The nanobody covered a patch of strands and neighboring loops on Shufflon protein B from Streptomyces, a surface that mixed valines and aromatic rings with arginines. All the structures were computed, and every effect described here came from a model's assessment of the interface, not from a measurement.

Target sequence: MRVVESSEVTIPPAAGGYPGRAVAVAECPAGETRTGGGAVVTAGNSYADRYHLTASAPISGERWWAFATNSDPSNAGTLKAYAICAKVVKNPTLTTP

Starting nanobody: QVQLQESGGGLVQAGGSLRLSCAVSGSISSDDDMGWYRQAPGKQREFVASILIGGYTSYRDSVKGRFTISRDNAKNTVYLQMNSLKPEDTAVYYCNALKVGTGSGSPQPSYWGQGTQVTVSS

Backbone model:
Amino acid sequence: MRVVESSEVTIPPAAGGYPGRAVAVAECPAGETRTGGGAVVTAGNSYADRYHLTASAPISGERWWAFATNSDPSNAGTLKAYAICAKVVKNPTLTTP
Amino acid sequence: QVQLQESGGGLVQAGGSLRLSCAVSGSISSDDDMGWYRQAPGKQREFVASILIGGYTSYRDSVKGRFTISRDNAKNTVYLQMNSLKPEDTAVYYCNALKVGTGSGSPQPSYWGQGTQVTVSS
């Protein structure tokens, strides 16, 4: 098993009466199956309650995605997604020596 | 670049239905987040509905059960089906795209359409 990280994505400050938004996606390498995932939102200041992870879920193509919002008017945060990846043997053949 | 063009607005009686369309041109993919927002005169623009990567949908509480967002990737079009319309749904409706970014530390681009007017009479 291994953990695959997305690029770190900026969650911009709120502007025009709307929160900043960001999406991150982590994708397992070819030949591996996503078995889990997660995400981290990092606040840009001491007001962590202004930064929200609003989605963290599996999606097709052996990927994990995350969505975050930021209501801080001045400071950006960051978002990163993680996929937990493994090679899985399907329908293994029983063999006897 | 990405351009968004809304259509399907108009005048409708309370209890009626409208379907808004957002035609998308430029480099946008089925993985990018799409949404609808609305703004009534003298009010702040507010969230209405979104369809996110993976097909996940989210709605403002006041429209749940009445509005449905959908995406046709073959036509590069996002729809908002609005049923059981009320006078308080009167607003300019804007389509929005949030492009999934690949660069570390860079803000993901966000695009807005010009809007389409929806007017619900009592």
């Amino acid at each position: 098993m291994r953990v695959v990280e997305s690029s770190e994505v900026t969650i911009p400050p709120a502007a025009g009466g709307y929160p900043g938004r960001a999406v991150a996606v982590a994708e397992c390498p070819a030949g591996e199956t996503r078995t889990g995932g997660g995400a981290v939102v990092t606040a840009g200041n001491s007001y962590a309650d202004r930064y929200h992870l609003t989605a963290s879920a599996p999606i097709s193509g052996e990927r994990w995605w995350a969505f975050a919002t930021n209501s801080d008017p001045s400071n950006a945060g960051t978002l990163k997604a993680y996929a937990i990846c493994a090679k899985v043997v399907k329908n293994p053949t029983l063999t006897t020596p | 670049q990405v351009q968004l063009q809304e259509s399907g607005g108009g005048l409708v009686q309370a209890g009626g239905s409208l379907r808004l369309s957002c035609a998308v041109s430029g480099s946008i993919s089925s993985d990018d987040d799409m949404g609808w927002y609305r703004q009534a005169p003298g009010k702040q623009r507010e969230f209405v509905a979104s369809i996110l990567i993976g097909g996940y949908t989210s709605y403002r509480d006041s429209v749940k059960g009445r509005f449905t967002i959908s995406r046709d990737n073959a036509k590069n079009t996002v729809y908002l089906q609005m049923n059981s319309l009320k006078p308080e749904d009167t607003a300019v409706y804007y389509c929005n795209a949030l492009k999934v970014g690949t660069g570390s530390g860079s803000p993901q681009p966000s695009y807005w359409g010009q809007g389409t007017q929806v007017t619900v009479s009592s």

Numbering ran sequentially along each chain, not by an antibody scheme. Each mutant was made from the best design so far, the incumbent, and compared with it, so mutated positions always belong to the binder.

Changing aspartate 31 to leucine in CDR1 and glycine 105 to serine in CDR3 reduced predicted binding, so the starting design stayed. Asp31 had formed a salt bridge with target Arg63, and the Gly105 backbone had hydrogen-bonded to target Glu8 and Thr10. Leucine cannot form that bridge, but the mutant could not be placed reliably, and either mutation may have been responsible.

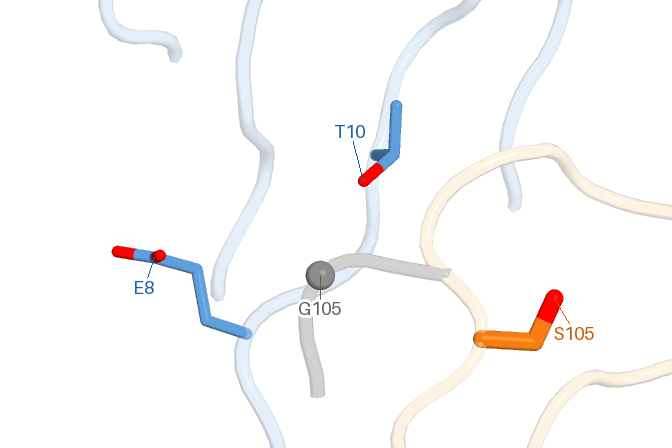
Glycine 105 to serine, laid onto the earlier pose near target Glu8 and Thr10, with the old side chain gray, the new one orange and target residues blue. These views use one predicted model apiece and draw its polar contacts as dashes; the description keeps to bonds found in a majority of the models.

Glycine 103 to serine with glycine 105 to asparagine gave a better predicted binder, which became the incumbent. Position 103 made no lasting contact either way. Asn105 kept the backbone bond to target Glu8 but lost the one to Thr10, against which binder Pro107 now packed. Replacing glycines may have stiffened CDR3, though the contacts did not clearly explain the gain.

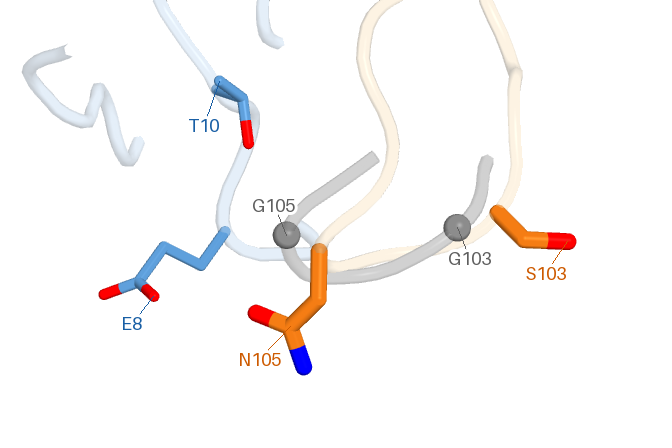
Glycine 103 to serine and glycine 105 to asparagine, with target Glu8 and Thr10.

Shortening glutamine 108 to asparagine in CDR3 improved predicted binding and was kept. Both amides packed against target Val23 and hydrogen-bonded to its backbone, although asparagine no longer reached Val9. Binder Leu98 gained contact with target Phe67, Val100 with target Val25, and framework Arg45 with target Tyr18. The shorter side chain probably let the surrounding surfaces settle closer together.

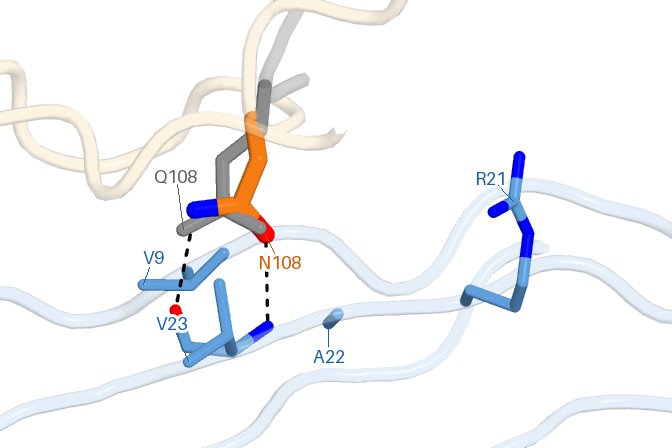
Glutamine 108 to asparagine, with target Val9, Arg21, Ala22 and Val23.

Leucine 52 to aspartate in CDR2, combined with asparagine 108 to tryptophan, scored far below the incumbent and was discarded. The model found no dependable arrangement for the complex. Putting a charge where leucine had lain against target Trp65 could have been costly, as could swapping the small amide at target Val23 for a bulky ring.

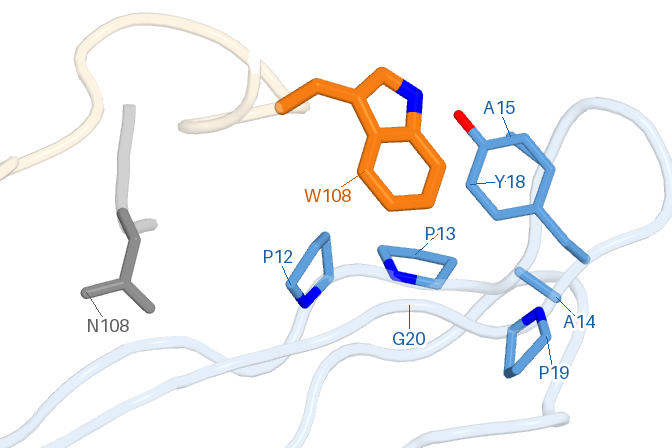
Asparagine 108 to tryptophan, laid onto the earlier pose, with target residues including Pro12, Tyr18 and Pro19.

With aspartate 33 to arginine in CDR1 and tyrosine 56 to valine in CDR2, the design was a poorer predicted binder and was dropped. Arg33 still packed on target Phe67 but brought a positive charge close to target Arg21. Val56 lost the tyrosine's contact with target Trp65, and binder Ile53 lost that ring too. Repulsion and thinner packing were both plausible causes.

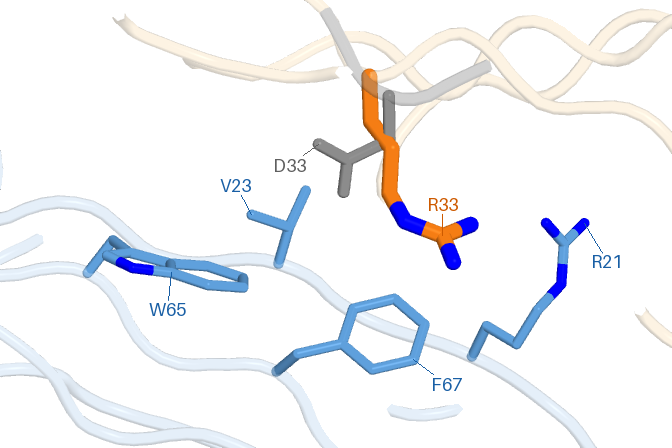
Aspartate 33 to arginine, with target Arg21, Val23, Trp65 and Phe67.

Leucine 52 to phenylalanine, together with a return of asparagine 105 to glycine, scored above the incumbent and replaced it. In the incumbent Leu52 had packed only on target Trp65, whereas the larger ring spanned Trp65 and Phe67. Gly105 regained its backbone bond to target Thr10 while holding the one to Glu8. Both changes made chemical sense, and neither could be credited alone.

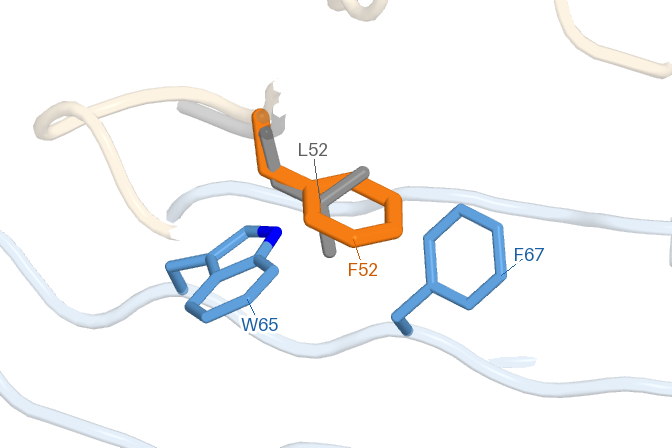
Leucine 52 to phenylalanine, with target Trp65 and Phe67.

Asparagine 108 to leucine, on its own, was expected to hurt badly and was rejected. No reliable binding position emerged. Leucine is close to asparagine in size but cannot hydrogen-bond through its side chain, which suggested that the bond to the backbone of target Val23 mattered more than hydrophobic packing there.

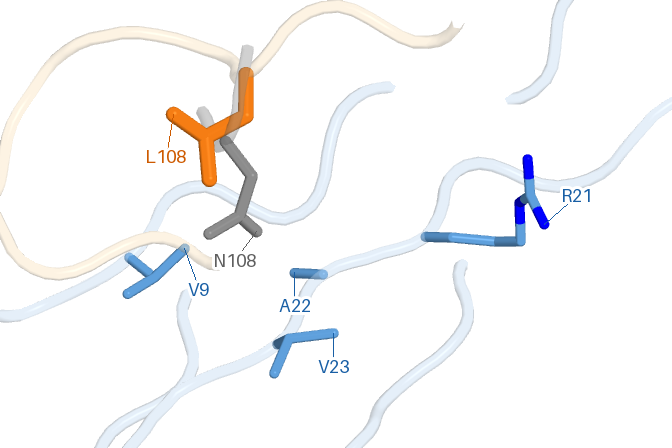
Asparagine 108 to leucine, with target Val9, Arg21, Ala22 and Val23.

Predicted binding was essentially unchanged by aspartate 31 to glutamate with proline 107 to alanine, and the incumbent stayed. Glu31 preserved the salt bridge to target Arg63. Ala107 packed on target Thr10 as the proline had, and also touched Pro12. Apparently neither the length of the acid nor the proline ring was critical.

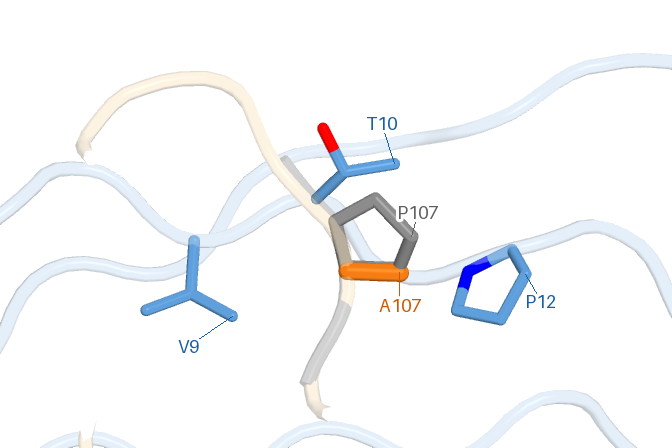
Proline 107 to alanine, with target Val9, Thr10 and Pro12.

Serine 104 to isoleucine plus asparagine 108 to tyrosine made a much poorer predicted binder, which was set aside. Its placement on the target was uncertain. Ser104 had only grazed target Ser7 and Glu8, so losing the amide at 108 was the likelier cause, consistent with the leucine result.

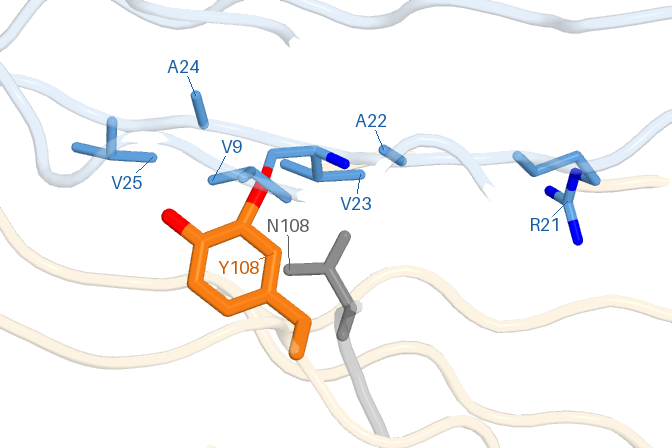
Asparagine 108 to tyrosine, with target Val9 and the stretch from Arg21 to Val25.

Pairing aspartate 33 to glutamate with glycine 105 to glutamate reduced predicted binding, and the pair was not kept. Asp33 had only brushed target Val23 and Phe67, while the longer Glu33 packed on Phe67 and formed a salt bridge with Arg21. However, Glu105 lost the backbone bonds to target Glu8 and Thr10, binder Ser106 lost its own bond to Thr10, and binder Thr102 left target Val9. An acid near Glu8 may have pushed this part of CDR3 away, outweighing the new bridge.

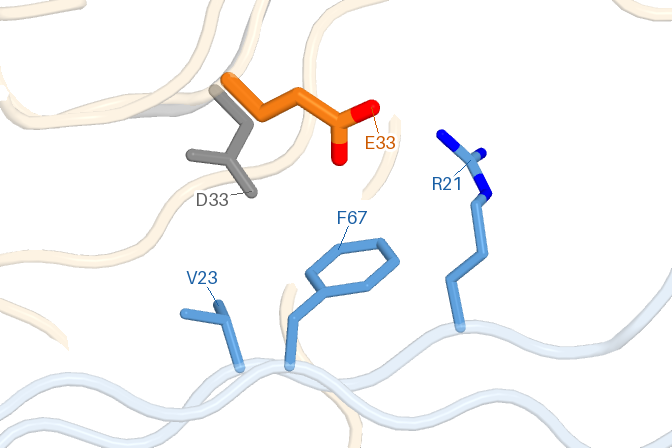
Aspartate 33 to glutamate, with target Arg21, Val23 and Phe67.

The mutant carrying threonine 102 to leucine and serine 106 to threonine, both in CDR3, scored below the incumbent and went no further. Thr102 had packed on target Val9 and bonded through its backbone to Ser7, but leucine only skimmed Ser7. Thr106 retained the backbone bond to target Thr10. The visible loss was thus at 102, where leucine may have been too bulky.

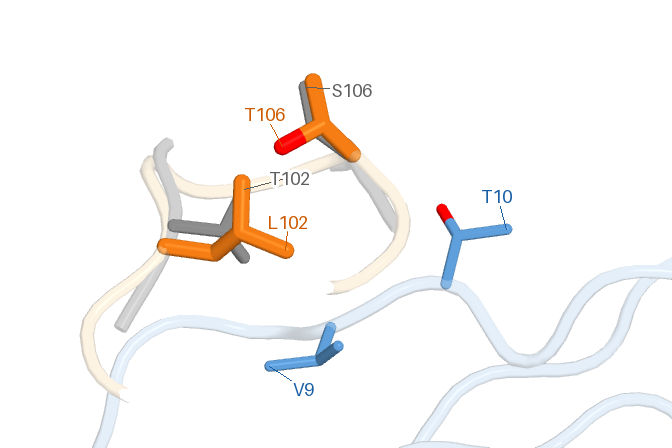
Threonine 102 to leucine and serine 106 to threonine, with target Val9 and Thr10.

Predicted binding fell sharply with isoleucine 53 to tyrosine in CDR2 and serine 104 to lysine, so the incumbent remained. Ile53 had packed against target Ile59 and Trp65. Tyrosine kept Ile59 and added hydrogen bonds to target Ser60, but gave up Trp65. Lys104 stayed as peripheral as the serine, and binder Asp33 gained a salt bridge to target Arg21. The new polar contacts may have been a poor trade for covering Trp65, though that hardly explained so large a drop.

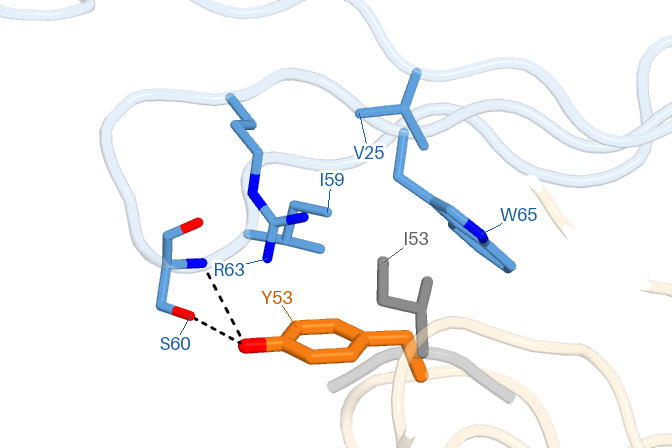
Isoleucine 53 to tyrosine, with target Val25, Ile59, Ser60, Arg63 and Trp65.

Lysine 99 to arginine in CDR3, with asparagine 108 back to glutamine, was expected to hurt considerably and was not adopted. Either residue at 99 made only marginal contact with target Val23. Gln108 kept the bond to the Val23 backbone and reached Val9 again, but binder Thr102 lost Val9, and Ser106 and Pro107 lost target Thr10. The longer amide may have displaced the loop, in line with the earlier gain from shortening it.

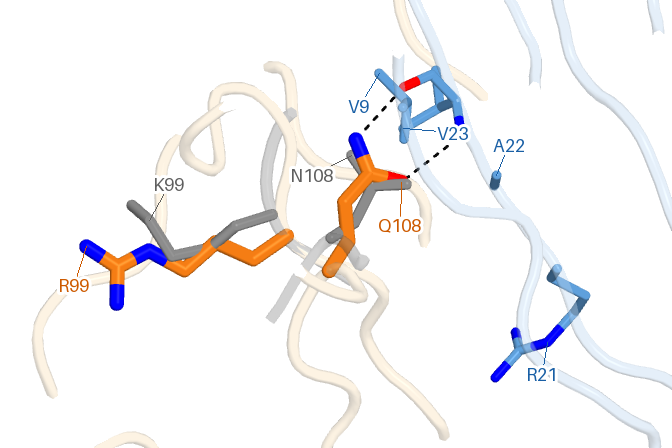
Lysine 99 to arginine and asparagine 108 to glutamine, with target Val9, Arg21, Ala22 and Val23.

Aspartate 33 to lysine along with leucine 98 to tyrosine in CDR3 scored well below the incumbent, which stayed in place. Leu98 had nestled among target Arg21, Val23 and Phe67, whereas tyrosine held only Arg21. Lys33 lay against target Trp65 and Phe67, while binder Phe52 lost Phe67 and Ile53 lost Trp65. The larger residues seemed to disrupt the hydrophobic center, and lysine could not pair with Arg21.

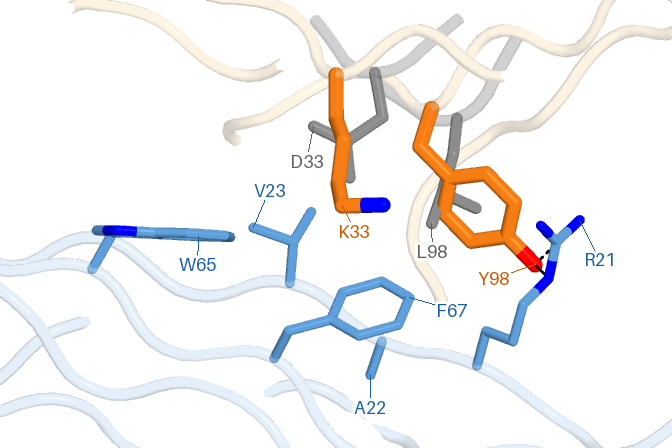
Leucine 98 to tyrosine and aspartate 33 to lysine, with target Arg21, Ala22, Val23, Trp65 and Phe67.

Aspartate 33 to glutamate, this time with threonine 102 to glycine, improved predicted binding and produced a new incumbent. Glu33 again bridged to target Arg21 and packed on Phe67, and binder Leu98 added target Ala22. Gly102 gave up the contacts with target Ser7 and Val9, so these were evidently dispensable here. The salt bridge was the likelier benefit, although added loop flexibility could have contributed. This also pointed to Glu105 as the liability in the earlier pairing.

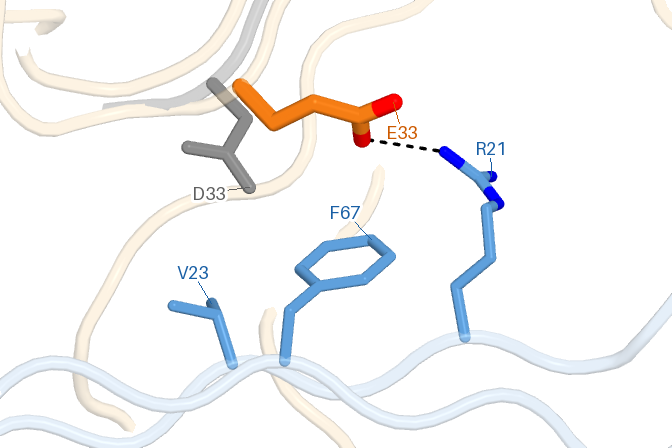
Aspartate 33 to glutamate, with target Arg21, Val23 and Phe67.

Serine 103 to tyrosine left predicted binding about level and was not retained. Both residues scarcely touched target Glu8, so the ring presumably had little to pack against.

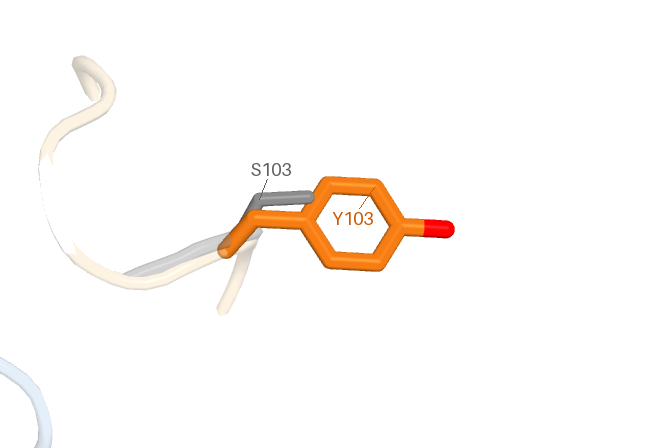
Serine 103 to tyrosine, with no target residue close enough to be drawn.

The best design overall carried Glu33, Phe52, Gly102, Ser103 and Asn108, with position 105 back at glycine. It was a far better predicted binder than the start, and its interface was modelled with confidence.

Final nanobody: QVQLQESGGGLVQAGGSLRLSCAVSGSISSDDEMGWYRQAPGKQREFVASIFIGGYTSYRDSVKGRFTISRDNAKNTVYLQMNSLKPEDTAVYYCNALKVGGSSGSPNPSYWGQGTQVTVSS

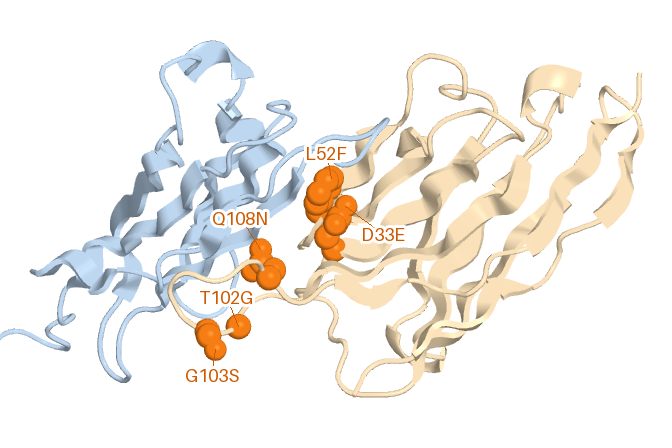
The whole final complex, with the target pale blue, the binder pale orange and side chains that differ from the start as orange spheres.

For this target, the predictions favored a close-fitting hydrophobic center, with binder Phe52, Ile53 and Tyr56 around target Trp65, and Leu98 and Val100 over target Val23. They favored acids facing the target's arginines: aspartate or glutamate at 31 for Arg63, and glutamate at 33 for Arg21, which binder Tyr37 and Asn96 also hydrogen-bonded. Framework Arg45, Tyr37 and Trp112 covered target Tyr18. The clearest preference was for a short amide, asparagine, at 108, bonded to the backbone of target Val23. Backbone bonds from binder 105 and 106 secured target Glu8 and Thr10, with glycine at 105 in the best design, while positions 103 and 107 appeared tolerant.

The predictions argued most directly against a hydrophobic replacement at 108. With less certainty, since these mutations came in pairs, they also disfavored aromatic rings at 108, positive charge at 33, acids at 52 or 105, tyrosine at 53 or 98, valine at 56 and leucine at 31 or 102.